# Minibinder mutations against a Verrucomicrobiota pseudouridine synthase RsuA/RluA-like domain-containing protein

Target sequence: MLNNNEAPLVVLEDFLSWILFEDNDLLVLDKPAWLVCHPSKNGPWSSLVGVTKEYLGVDSIHLVSRLDRETSGVVMLAKHRKAASFWQKGVEQRNVRRQYLAILKGEMTEESEISTFIGNDPDSKVFVKQRVTQESRKSQKAITCFEPLKFGNGHTFCRVTTKTGRKHQIRVHANYIGHEIIGDKLYGSSDSYYLSFCQGGWSDKWIKELGMKRQALHGNKLAHQENGQNFSAPLPSDMKEYLKKSVGWQPKEVEEVIKGAGQELSCR

Starting binder: SRLIRALEGILRVHQNQRAAGNPTALPVAKRLLRLLFGRFLEGTGEQRFAEWYAAVEGMSPDELERFMEAAIAQVKRE

A model of the two together, with the target as the first chain:
């Protein structure tokens, strides 16, 4: 993970290694956890959208799905308006399913579905911070399902599915139910890590409380329920290593639970 | 290495899209490989990248996968 406020420039050969799928309509990428989706002030090679426009040689590209900067996994870009409209309507109509894998603090023994309203947190010094709040014109309904796949040693490896795509939704809901995502600099015991990271980058002393340099959240599947298209990104090595070395689960057990996470969605 | 990761990624994309019957699988994989080898030729000057760039054009799907597997193995030995 980077130790300064600026995203590095993307190297083309790394970008090529992130491609999960490409055809005339779509480009689907396995996004690394240090790269923002939307264009930034540091030029086109500093964001996923910017790099994609350079790669394709186009003036515009349609970001159909997005992930937080520190969330890794599947991101879909549509190459033209018709493809973008199809997938965006699918998201709005809940015909697009997203699955995530997360490492949570504490041991969650039963699955749960969390349905709340989420909006800006006016009491936070962090402008982007969200919170569970009451229904209003400034809040939106958010529905997240947590399915524990394995728990032990004060941790849970969790399959997460969402019926909505609200800002920071999984992170807000994980914290709300008392099982914050490992490495989350904003939602958990303190939100001061986020501002400090933006200003000065990573500090090695944070590892004892955060556990990882980025939030342990990975978008591993995205599927359209009507047309059958689906896309998968493998669990990244930093999350695998955390389970083996920091949580202390045996490598065989880790590989078994990751294999099980590739099965059909079970939370309804 | 970046080269190995990119080659493995392109091979996986080609295999998956080919298995799904995607008619763009072969031309996409060829374009990705040419971009990759062009980049490494520019950066290293190594003759093999020029040779690999040229060889990709005429390959069938089976030839392309065998080629990528061979290239990955060669780079790993280094």
């Amino acid at each position: 993970m980077l130790n300064n406020n600026e995203a590095p420039l993307v190297v083309l050969e790394d970008f090529l290694s992130w491609i999960l799928f490409e055809d005339n309509d779509l480009l689907v990428l396995d996004k690394p956890a240090w790269l923002v989706c939307h264009p930034s002030k540091n030029g086109p090679w500093s964001s996923l959208v910017g790099v994609t426009k350079e790669y394709l040689g186009v003036d515009s590209i349609h970001l159909v799905s997005r992930l937080d900067r520190e969330t890794s996994g599947v991101v879909m870009l549509a190459k033209h308006r018709k493809a973008a409209s199809f997938w965006q309507k699918g998201v709005e109509q809940r015909n697009v399913r997203r699955q995530y894998l997360a490492i949570l603090k504490g041991e969650m023994t039963e699955e749960s579905e969390i349905s709340t309203f989420i909006g800006n947190d006016p009491d936070s010094k962090v402008f982007v911070k969200q919170r569970v709040t009451q229904e209003s014109r400034k809040s939106q309904k958010a529905i997240t399902c947590f399915e524990p796949l394995k728990f032990g040693n004060g941790h849970t490896f969790c399959r997460v599915t969402t019926k909505t795509g609200r800002k920071h939704q999984i992170r807000v809901h994980a914290n709300y139910i008392g099982h914050e995502i490992i490495g989350d600099k904003l939602y958990g015991s303190s939100d001061s890590y986020y501002l400090s990271f933006c200003q000065g980058g990573w500090s090695d002393k944070w590892i004892k409380e955060l556990g990882m340099k980025r939030q342990a959240l990975h978008g591993n599947k995205l599927a359209h329920q009507e047309n059958g298209q689906n896309f998968s990104a493998p669990l990244p090595s930093d999350m695998k290593e955390y389970l083996k070395k920091s949580v202390g689960w045996q490598p065989k057990e880790v590989e078994e639970v990751i294999k099980g996470a590739g099965q059909e969605l079970s939370c309804r | 290495s970046r080269l190995i990761r990119a080659l493995e990624g392109i091979l996986r994309v080609h295999q998956n899209q080919r298995a799904a019957g995607n008619p763009t699988a072969l031309p996409v994989a060829k374009r990705l490989l040419r971009l990759l080898f062009g980049r490494f030729l520019e950066g290293t000057g190594e003759q093999r990248f020029a040779e690999w760039y040229a060889a990709v054009e005429g390959m069938s799907p089976d030839e392309l996968e065998r080629f990528m597997e061979a290239a990955i193995a060669q780079v790993k030995r280094e």

All structures and effects described here were predicted by a model, not measured, and real binding may differ.

## 1. R31L and L36V

On binder helix 2, R31 formed a salt bridge with target E22 and a hydrogen bond to target Y55, while L36 lay against target E13 and L16. Consider R31L with L36V, which greatly worsened predicted binding. The model could not place the mutant reliably. Losing a charge pair and shortening a hydrophobic side chain may both have contributed.

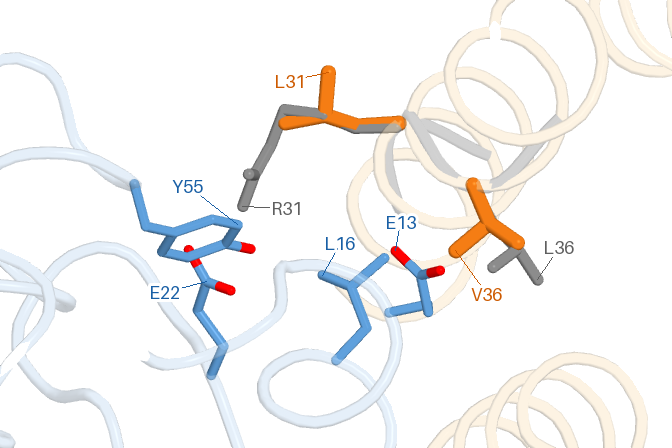
R31L and L36V overlaid on the incumbent's pose, with old side chains gray, new ones orange, and target E13, L16, E22 and Y55 blue. Dashes in these pictures mark polar contacts in a single prediction; some don't hold up in repeat predictions, and the text doesn't count them.

## 2. Q17L

Q17, on binder helix 1, touched target F21 and hydrogen-bonded to the backbone of target E22. Against the target, Q17L made for a far worse predicted binder, with no dependable placement. Leucine's side chain cannot hydrogen-bond, which suggests that the amide was an anchor.

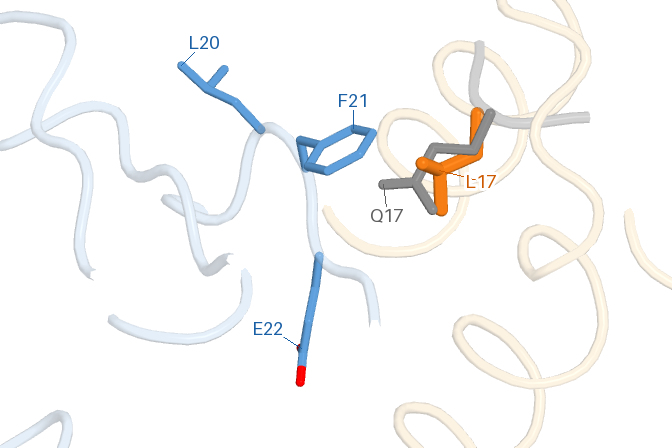
Q17L beside target L20, F21 and E22.

## 3. F40D

F40, on binder helix 2, rested against target E13. Under F40D, predicted affinity went down sharply, and the docking became uncertain. Aspartate probably both removed packing surface and repelled the glutamate.

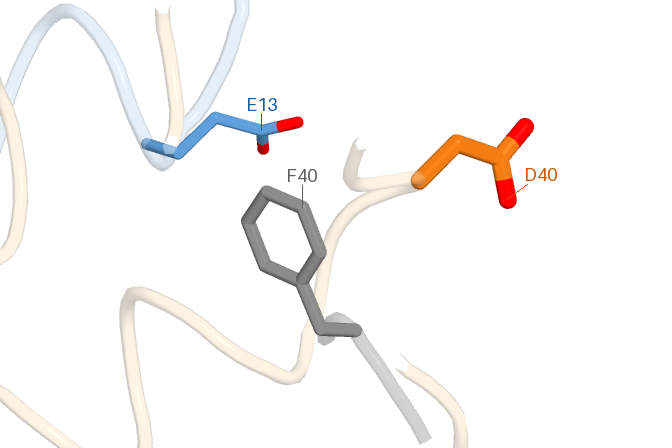
F40D overlaid on the incumbent's pose, near target E13.

## 4. V28N

V28, on binder helix 2, contacted target E22. Consider V28N, which severely weakened modelled binding. No convincing arrangement emerged, perhaps because asparagine replaced a compact nonpolar contact with a group that is costly to bury.

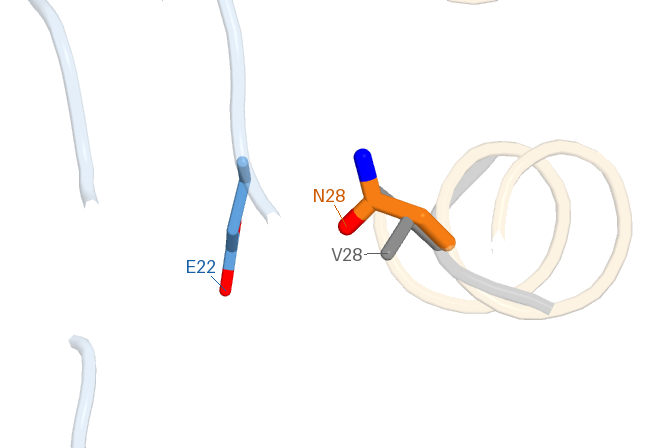
V28N overlaid on the incumbent's pose, near target E22.

## 5. N22R, R31N and F40K

Binder loop residue N22 grazed target F21 and D23, R31 held target E22 and Y55, and F40 met target E13. Together, N22R, R31N and F40K made for a far worse predicted binder. Its placement was unreliable. Removing the salt bridge at 31 was one plausible cause among the three changes.

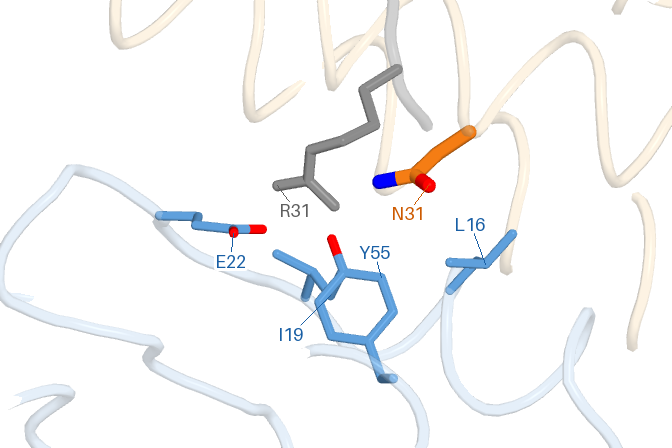
R31N overlaid on the incumbent's pose, near target L16, I19, E22 and Y55.

## 6. G43K

G43, on binder helix 2, had no consistent target contact. Under G43K, predicted affinity went up, and this mutant replaced the start as the incumbent. The lysine formed a salt bridge with target E13, the likely source of the gain. Replacing glycine may also have steadied the helix.

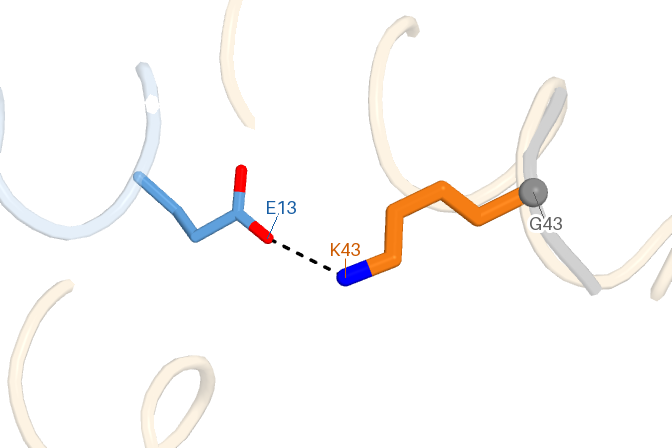
G43K beside target E13.

## 7. R31K, R39Y and Q74L

Binder R31 engaged target E22 and Y55, R39 paired with target E13, and Q74 on helix 4 made no regular contact. Consider R31K, R39Y and Q74L, which together greatly worsened predicted binding. The complex was too uncertain to assign a cause, though altering two salt-bridging residues at once may have been costly.

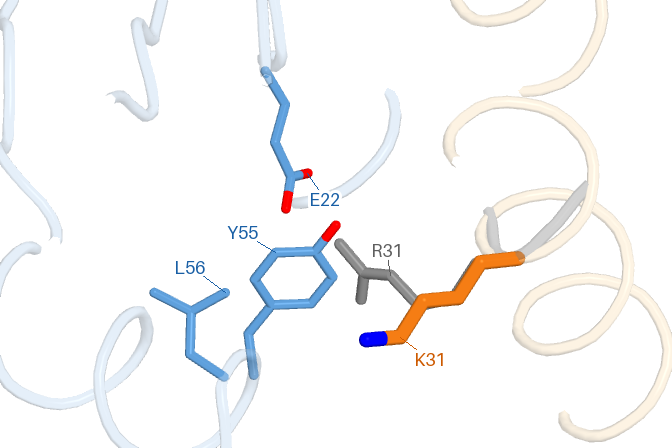
R31K overlaid on the incumbent's pose, near target E22, Y55 and L56.

## 8. N22H and T24Q

Binder N22 only brushed target F21 and D23, and T24 on helix 2 skimmed target E22, D23 and N24. Against the target, N22H with T24Q made for a better predicted binder, and both were kept. H22 settled against target F21, while Q24 contacted target D23 and N24 and hydrogen-bonded to the latter's backbone. The larger side chains seemingly closed gaps, though their contributions were not separated.

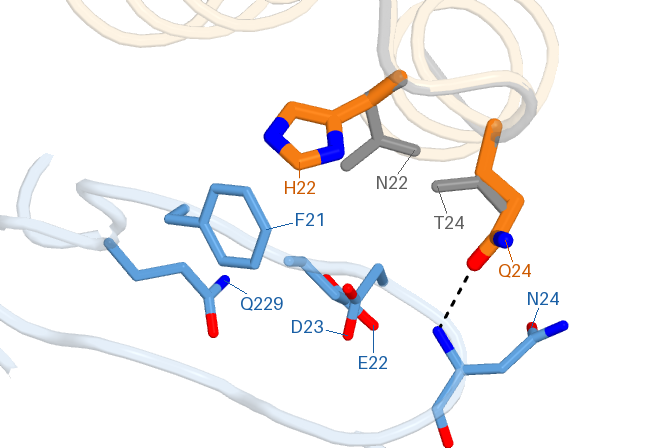
T24Q and N22H beside target F21, E22, D23 and N24.

## 9. R31K, R39H and F40M

Binder R31 bonded to target E22 and Y55, while R39 and F40 met target E13 by salt bridge and packing, respectively. Under R31K, R39H and F40M, predicted affinity rose, giving a new incumbent.

K31 and M40 preserved the earlier contacts. H39 traded the salt bridge for a hydrogen bond to target E13 and packing against target L12 and E13, and binder A6 also reached E13. A closer fit around that glutamate may explain the gain.

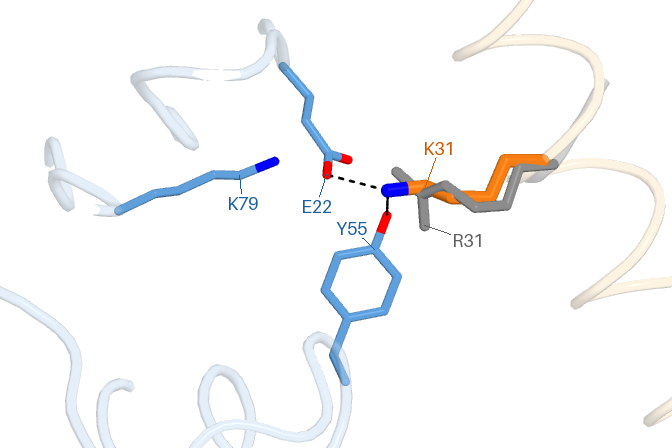
R31K beside target E22, Y55 and K79.

## 10. L35P

L35, within binder helix 2, lay against target L12 and Y55. Consider L35P, which was predicted to weaken binding drastically. Proline kept only a faint contact with target L12, and binder L32 lost target I19. Lacking a backbone amide hydrogen, proline probably distorted the helix.

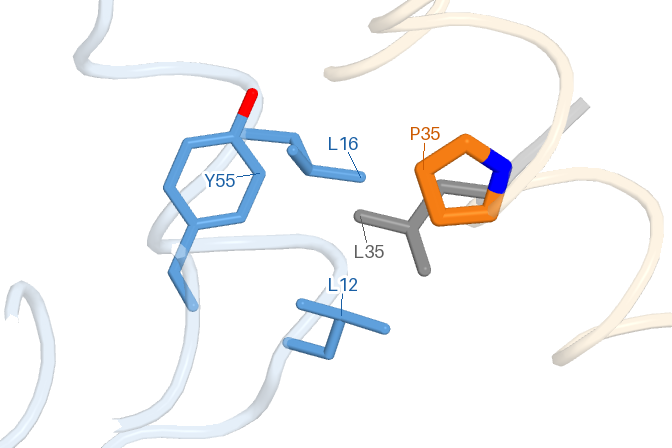
L35P beside target L12, L16 and Y55.

## 11. R2W and H22K

R2, on binder helix 1, touched target V11, E13 and D14 and formed a salt bridge with D14. Binder H22 leaned on target F21. R2W with H22K made for a far worse predicted binder, which could not be docked with confidence. Tryptophan cannot supply the charge this acidic patch seems to favor, although losing the histidine ring may also have mattered.

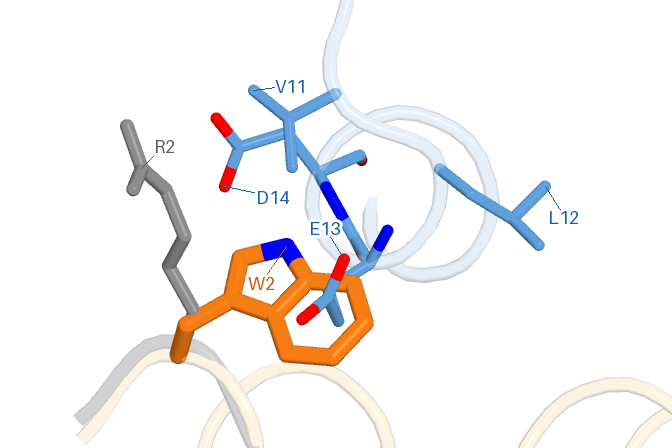
R2W overlaid on the incumbent's pose, near target V11, L12, E13 and D14.

## 12. V13M, Q24S and V28K

V13, on binder helix 1, contacted target I19 and L20, Q24 met target D23 and N24, and V28 met target E22. Under V13M, Q24S and V28K, computed affinity fell steeply.

M13 shifted to target I19 and F21, and S24 lost contact. K28 gained a salt bridge with target E22, but binder K31 lost its own, and binder H39 stopped packing against target E13. The lysines may have competed for one partner, so a new salt bridge need not be a net gain.

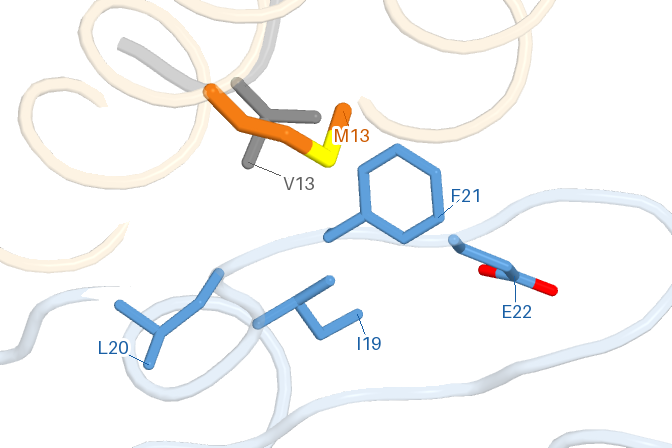
V13M beside target I19, L20, F21 and E22.

## 13. H14F, K31R and H39Y

H14, on binder helix 1, had no persistent contact, K31 bonded to target E22 and Y55, and H39 engaged target L12 and E13. Consider H14F, K31R and H39Y, which left predicted binding about the same, so the incumbent stayed.

F14 remained unengaged, and Y39 reproduced histidine's contacts. R31 kept the salt bridge, but it and binder L32 and L35 lost target Y55. The mutations could have been individually neutral or could have offset one another.

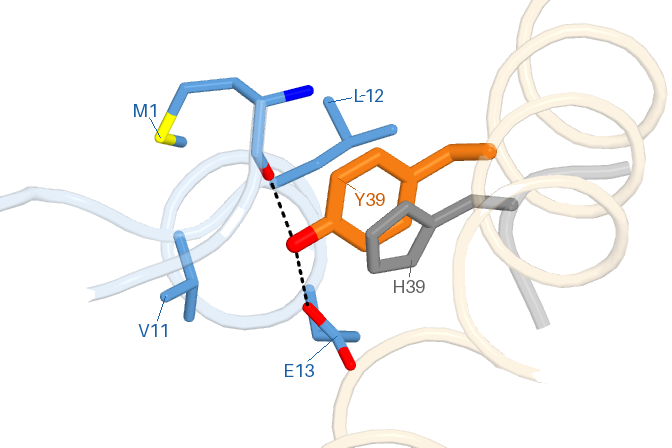
H39Y beside target M1, V11, L12 and E13.

## 14. Q24H, L35Y and H39L

Binder Q24 touched target D23 and N24, L35 touched target L12 and Y55, and H39 hydrogen-bonded to target E13. Against the target, Q24H, L35Y and H39L made for a worse predicted binder. Y35 added target L16, but H24 merely grazed target N24, and L39 retained only target L12. Binder A6 and L32 also lost target E13 and I19, respectively. These losses probably outweighed the extra packing.

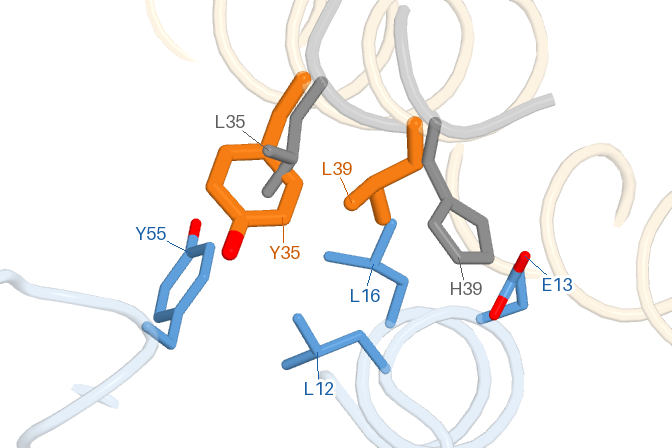
L35Y and H39L beside target L12, E13, L16 and Y55.

## 15. A6D and V13W

On binder helix 1, A6 sat against target E13, and V13 against target I19 and L20. Under A6D and V13W, expected affinity dropped greatly, leaving no trustworthy placement. Charge repulsion from aspartate, crowding by tryptophan, or both could have been responsible.

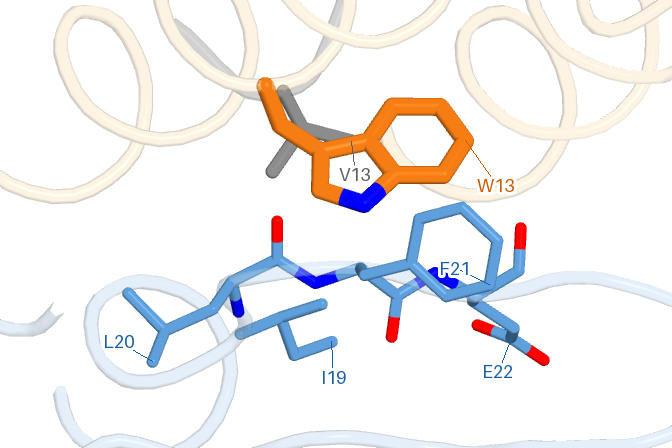
V13W overlaid on the incumbent's pose, near target I19, L20, F21 and E22.

## 16. K31R

Binder K31 paired with target E22 and hydrogen-bonded to target Y55, close to the like charge of target K79. Consider K31R alone, which improved predicted binding and was carried forward.

The restored arginine kept the salt bridge, still near K79, and binder Q24 gained a hydrogen bond to target N24. Yet binder positions 31, 32 and 35 all lost target Y55, so the contacts did not fully explain the result. It suggests that mutant 9 owed its gain to R39H, F40M or both.

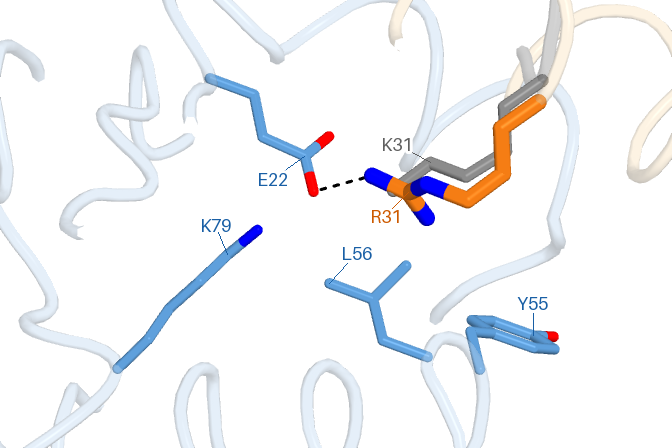
K31R beside target E22, Y55, L56 and K79.

## 17. L36F, M40Y and K43N

On binder helix 2, L36 touched target L16, M40 touched target E13, and K43 formed a salt bridge with that glutamate. L36F, M40Y and K43N made for a far worse predicted binder. Both new rings contacted target E13, and Y40 hydrogen-bonded to it, but N43 disengaged. Binder H39 lost its hydrogen bond, and R2 its packing against target D14. The missing charge and added bulk were both plausible causes.

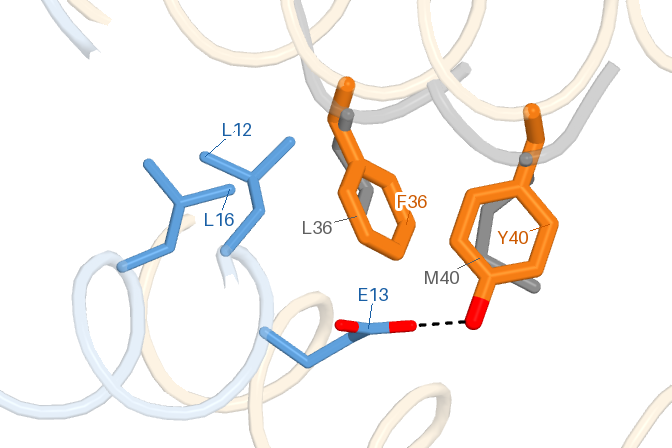
L36F and M40Y beside target L12, E13 and L16.

## What the predictions favored

Mutant 16 was the best design, with far better predicted binding than the start. It carried N22H, T24Q, R39H, F40M and G43K.

Final binder: SRLIRALEGILRVHQNQRAAGHPQALPVAKRLLRLLFGHMLEKTGEQRFAEWYAAVEGMSPDELERFMEAAIAQVKRE

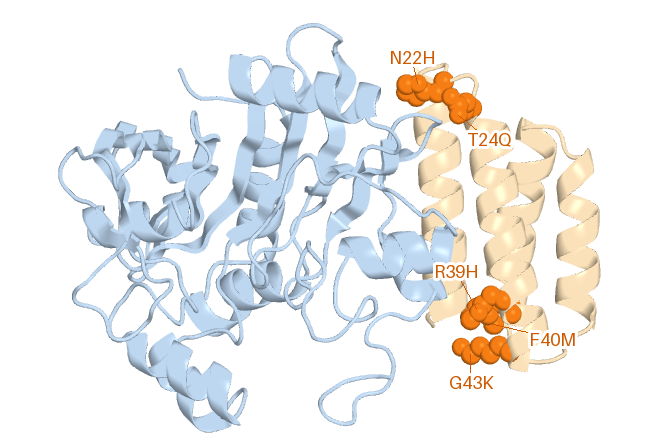
The final complex, with the target pale blue, the binder pale orange, and side chains that differ from the start as orange spheres.

The predictions favored positive binder charges facing the target's acids: R2 and R5 at D14, K43 at E13, and R31, in preference to lysine, at E22. They also favored hydrogen-bonding side chains, with binder Q17 reaching the target E22 backbone, Q24 reaching target N24, and H39 reaching target E13.

Small to medium nonpolar binder residues supplied much of the packing. V13 and L32 met target I19, L35 met target L12, L36 met target L16, V28 met target E22, and A6 and M40 met target E13. The ring of binder H22 added contact with target F21.

Single mutations argued against leucine at binder position 17, asparagine at 28, proline at 35 and aspartate at 40. Larger residues at 13, an acid at 6 and loss of charge at 2 or 31 also looked unfavorable, but were tested only alongside other mutations.